How can a nanobody grip a surface where greasy side chains, charged groups and exposed backbone lie side by side? That is the problem posed by this site on a pyridoxamine 5'-phosphate oxidase N-terminal domain-containing protein from Micrococcales. Every structure and every change in binding described here comes from computation, not experiment.

Target sequence: MTAYEDASPASDADWTRLGAESFVSLGTFRKNGEVVSTPVWIAPDGAALVVTTERSTGKVKRLRRNARVVLQPCSRMGKVEPGAPLVKAVAVVTDTAAAERSATDALGKKYGFQFRAFLTVERFVRRLQRRPGERVILRITRRGAGDDGAD

Starting nanobody: QVQLQESGGGLVQAGGSLRLSCAASGGTSGIDLMGWFRQAPGKEREFVAASIVIGGTTYYADSVRGRFTISRDNAKNTVYLEMNSLKPEDTAVYYCAALVGLFNRDEDDQPHFFWGQGTQVTVSS

Residues are numbered sequentially along each chain, not by an antibody scheme. Each design is made from, and compared with, the best one so far, called the parent. All substitutions are in the binder.

What does Q110->P do in CDR3? Predicted affinity increases, and this design becomes the parent. Glutamine touches only target V40, whereas proline nestles against F23, P39, V40 and W41. Its compact nonpolar ring probably suits this hydrophobic patch and may also steady the loop.

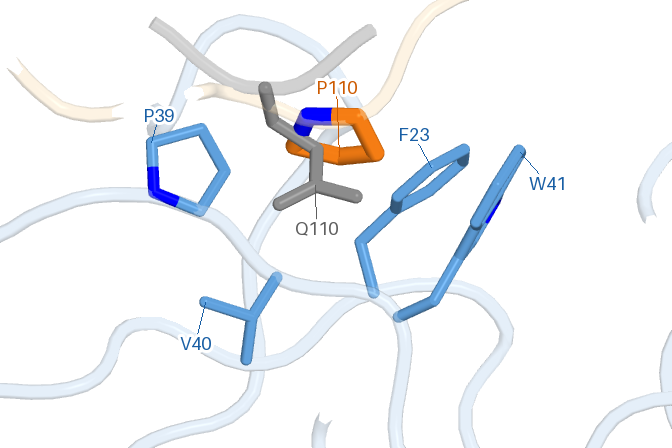
Q110->P beside target F23, P39, V40 and W41, with the old side chain gray, the new one orange and target residues blue. These views use one predicted model apiece and draw its polar contacts as dashes; the text goes by what most predictions agree on, which may be fewer bonds.

How does T58->S + D108->E + F113->P fare? It comes out far behind in the prediction, with no reliable binding geometry. In the parent, binder F113 lies against target Q114, A117, F118 and V121 and hydrogen-bonds to Q114 through its backbone. Proline could spoil both interactions, but its effect cannot be separated from the other substitutions.

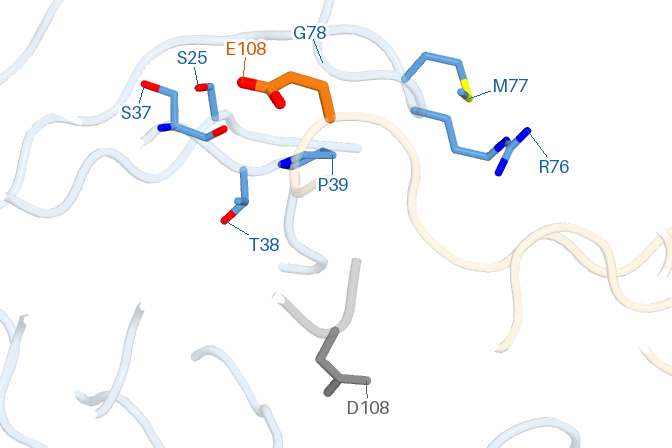
D108->E, overlaid on the parent's pose, near target T38, P39 and R76.

What about L102->R + D108->P + F113->Y? The predicted effect is strongly negative, and the binder cannot be placed with confidence. Arginine brings charge near target F118 and V125, proline removes the carboxylate that pairs with target R135, and tyrosine adds a hydroxyl at a largely nonpolar contact. Any of these could be responsible.

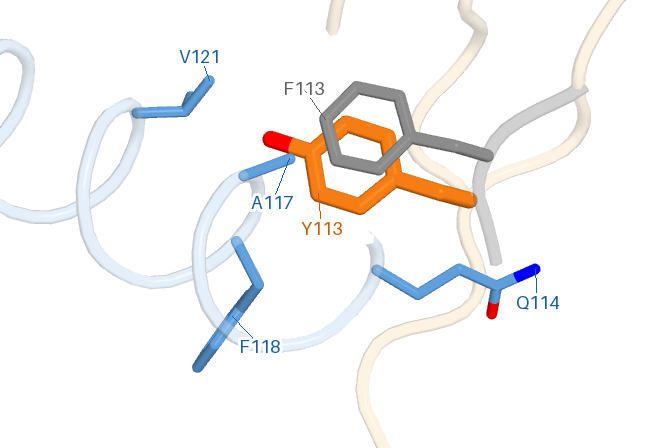
F113->Y beside target Q114, A117, F118 and V121.

What happens with F113->L alone? It is expected to reduce affinity. Leucine keeps the backbone hydrogen bond to target Q114 and the contact with A117, but no longer reaches F118 or V121. The broad phenyl ring seems to cover this helix better.

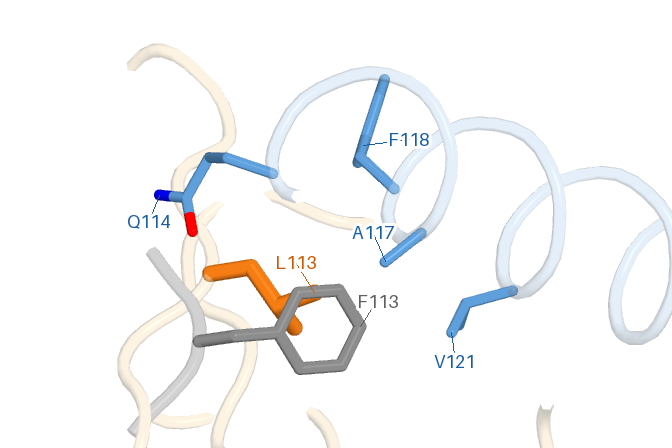
F113->L with target Q114, A117, F118 and V121.

How does E107->S affect CDR3? Predicted affinity decreases. Glutamate forms a salt bridge with target R62, hydrogen-bonds to K59 and rests against T38 and G58, while serine merely grazes T38. A short, neutral side chain apparently cannot sustain this network.

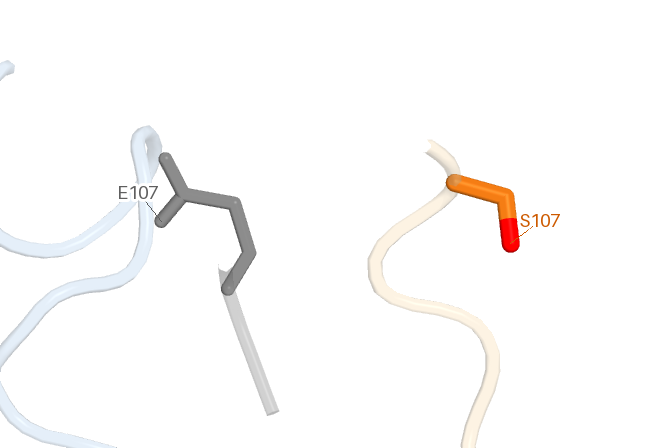
E107->S, with the old binder overlaid on the new pose and no target residue near enough to draw.

What follows from D108->L? It comes out ahead in the prediction and is carried forward. Aspartate pairs with target R135 but also sits near the negative E54 and E122. Leucine lies elsewhere, against target F23, P39 and R76, and binder D109 gains a backbone hydrogen bond to P39. Trading a mixed electrostatic setting for nonpolar packing is the likely benefit.

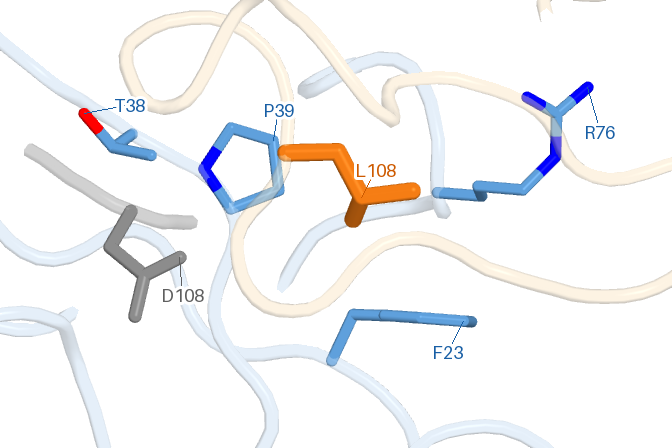
D108->L near target F23, T38, P39 and R76, with the old binder overlaid on the new pose.

Where does G30->S + R105->G + P110->D leave the design? Predicted affinity falls sharply, and no dependable pose emerges. Binder G30 has no lasting contact to lose, but R105 forms a salt bridge with target E54, and binder P110 leans on target W41 and F118. Removing that bridge and placing charge by aromatic rings are both plausible costs.

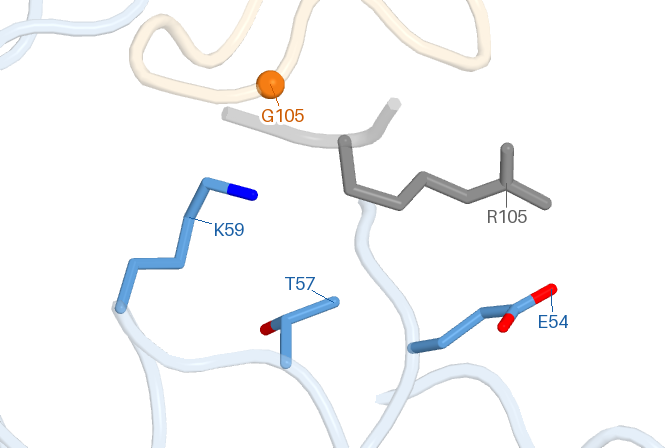
R105->G, overlaid on the parent's pose, with target E54, T57 and K59.

And I52->T + L99->G + P110->Y? This combination is expected to reduce affinity greatly. Positions 52 and 99 make little contact before or after. Tyrosine gives up proline's contacts with target W41 and F118 for F23, P39, V40 and R76, the pose shifts, and binder R105 loses its bridge to target E54. The larger ring may displace the loop, though it is not tested alone.

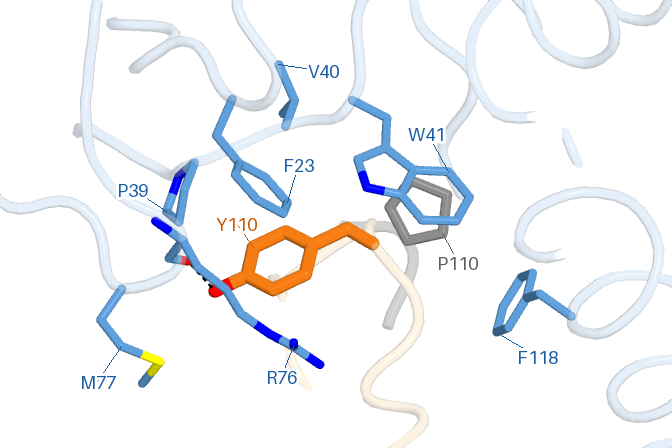
P110->Y among target F23, P39, V40, W41, R76 and F118.

What does D106->F bring to CDR3? The predicted effect is negative. The backbone hydrogen bond from this position to target T38 disappears, and phenylalanine finds no stable partner. Binder L108 also loses touch with target F23 and R76, suggesting that the loop is disturbed.

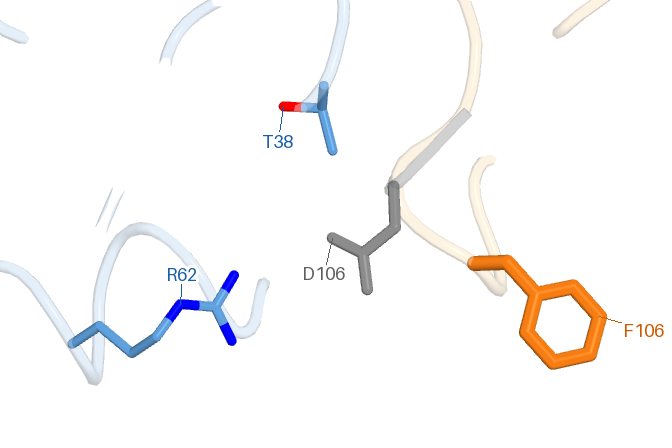
D106->F near target T38 and R62.

How does P111->G compare with the parent? It falls far behind in the prediction, leaving the binding geometry uncertain. Proline rests on target F118 and restricts the backbone. Glycine does neither, so lost packing and added flexibility may both contribute.

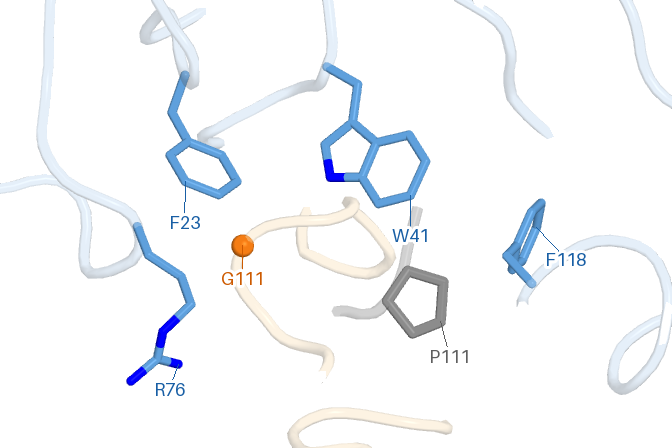
P111->G, overlaid on the parent's pose, with target F23, W41, R76 and F118.

What is the effect of H112->Y? It is expected to enhance affinity and joins the parent. Histidine contacts only target R76, while tyrosine also reaches F23 and Q114. Nearby, binder P110 gains a backbone hydrogen bond to target W41. The larger aromatic side chain appears to fill this space more fully.

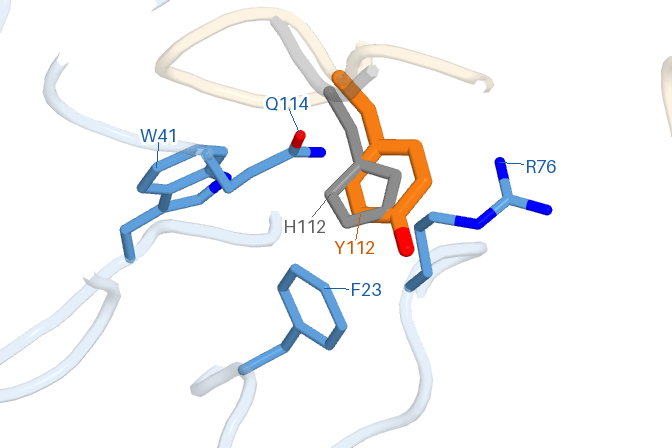
H112->Y among target F23, W41, R76 and Q114.

What does D106->F do with binder Y112 in place? Predicted affinity again decreases. Phenylalanine makes no lasting contact, and the backbone hydrogen bonds from binder positions 106 and 105 to target T38 and K59 are lost once more. A hydrophobic ring seems to offer little with nothing to lie against.

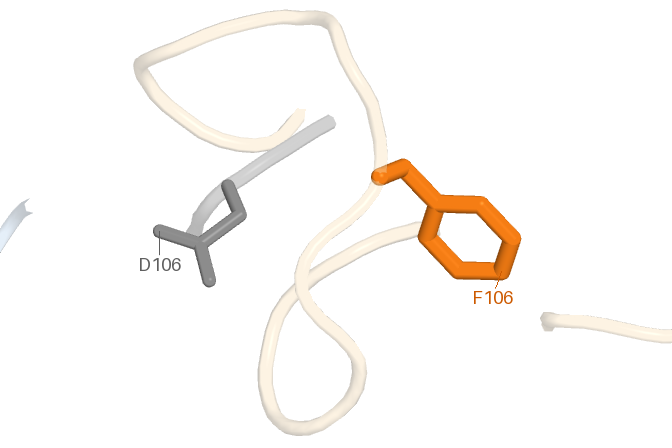
D106->F, with the old binder overlaid on the new pose and no target residue within drawing range.

How does Y59->F + L99->S + L108->I turn out? The predicted effect is positive, and all three substitutions pass into the parent. In CDR2, phenylalanine keeps tyrosine's contacts with target F124, V125 and L128. Position 99 gives up only a glancing touch on target V121, and isoleucine adds target W41 to leucine's contacts. This design alone cannot apportion the credit.

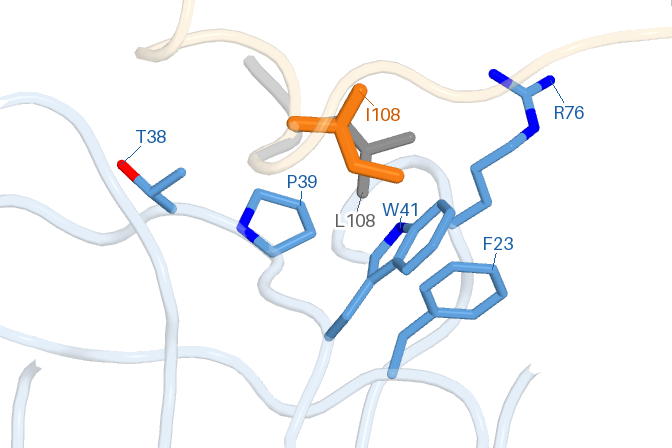
L108->I beside target F23, P39, W41 and R76.

What if F59->Y restores the hydroxyl? The design comes out behind in the prediction. Tyrosine still meets target F124 and V125, but both it and binder T57 lose contact with target L128. This isolates a preference for phenylalanine, plausibly because this face of the helix is nonpolar.

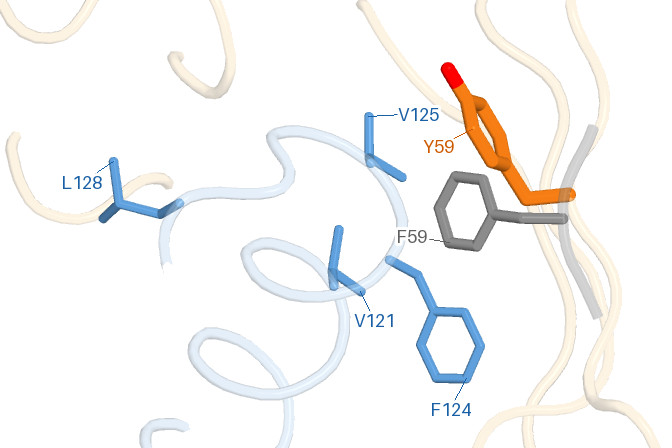
F59->Y with target V121, F124, V125 and L128.

What happens when I108->D brings back the starting residue? Predicted affinity drops steeply. Packing against target F23, P39, W41 and R76 vanishes as aspartate returns to R135 and its acidic neighbours E54 and E122. Binder D109 also loses its backbone bond to target P39. This supports a nonpolar side chain at 108, even at the price of a salt bridge.

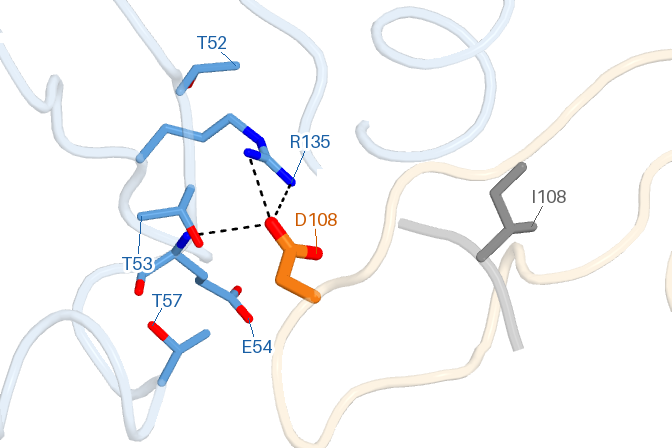
I108->D near target T53, E54 and R135, with the old binder overlaid on the new pose.

Does L102->V make a difference in CDR3? It is expected to reduce affinity. Leucine reaches target V121, whereas valine only brushes V125, so the shorter side chain probably lacks the reach. Framework W115 also loses its hydrogen bond to target Q114.

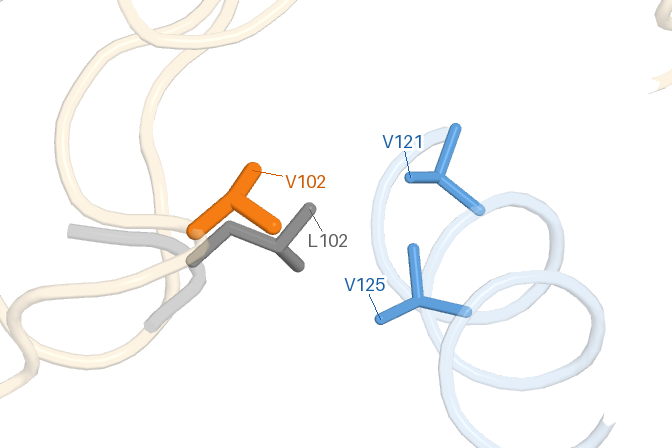
L102->V beside target V121 and V125.

What comes of I52->F in CDR2? Predicted affinity is essentially unchanged, so the parent stays. Isoleucine only skims target L128, while phenylalanine settles against V125 and L128. Binder F59 loses its own contact with V125, however, which may cancel the gain.

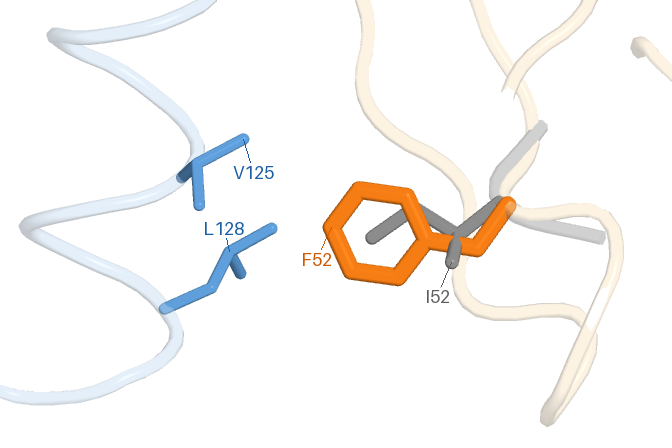
I52->F beside target V125 and L128.

How does the interface respond to F113->A? The predicted effect is negative. The backbone hydrogen bond to target Q114 survives, but packing against A117, F118 and V121 is gone. As with leucine, the backbone bond does not seem to make up for the missing ring.

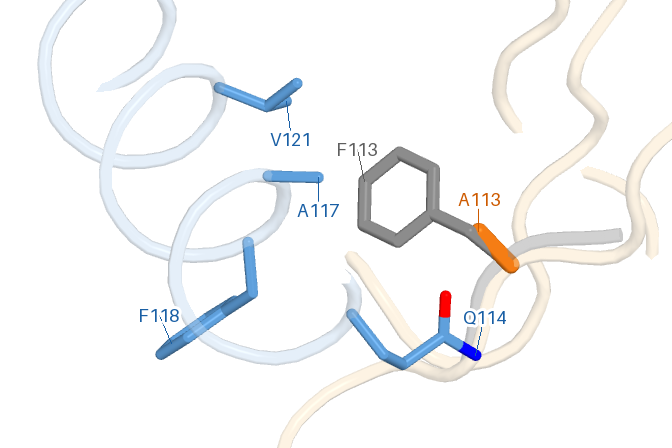
F113->A with target Q114, A117, F118 and V121.

Which design is best overall? It carries Y59->F + L99->S + D108->I + Q110->P + H112->Y and comes out far ahead of the start in the prediction, with a confidently modelled interface.

Its sequence: QVQLQESGGGLVQAGGSLRLSCAASGGTSGIDLMGWFRQAPGKEREFVAASIVIGGTTFYADSVRGRFTISRDNAKNTVYLEMNSLKPEDTAVYYCAASVGLFNRDEIDPPYFFWGQGTQVTVSS

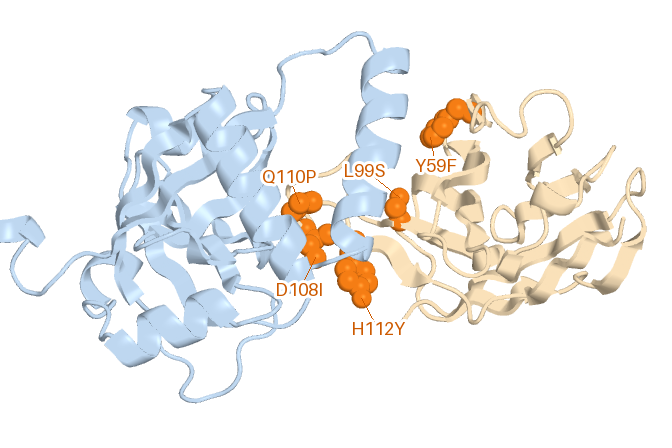
The whole final complex, with the target pale blue, the binder pale orange and side chains that differ from the start as orange spheres.

So what does this target want from a binder? The predictions favor a CDR3 that presents nonpolar and aromatic side chains to the patch around target F23, P39, W41, R76 and F118: isoleucine or leucine at 108, prolines at 110 and 111, and tyrosine at 112. Along the target helix from A117 to L128, they favor phenylalanine at binder positions 113 and 59 and leucine at 102, supported by framework F37, F47 and W115.

Charged contacts complete the modelled interface. Binder R105 pairs with target E54 and E122, binder D109 with target K59, and binder E44 with target R116, though none is tested alone. The predictions also prefer aspartate to phenylalanine at binder 106 and, in an early parent, glutamate to serine at 107. They argue against aspartate at 108, glycine at 111, smaller side chains at 102 or 113, a hydroxyl on the ring at 59, and hydrophobic bulk that has no target surface to meet.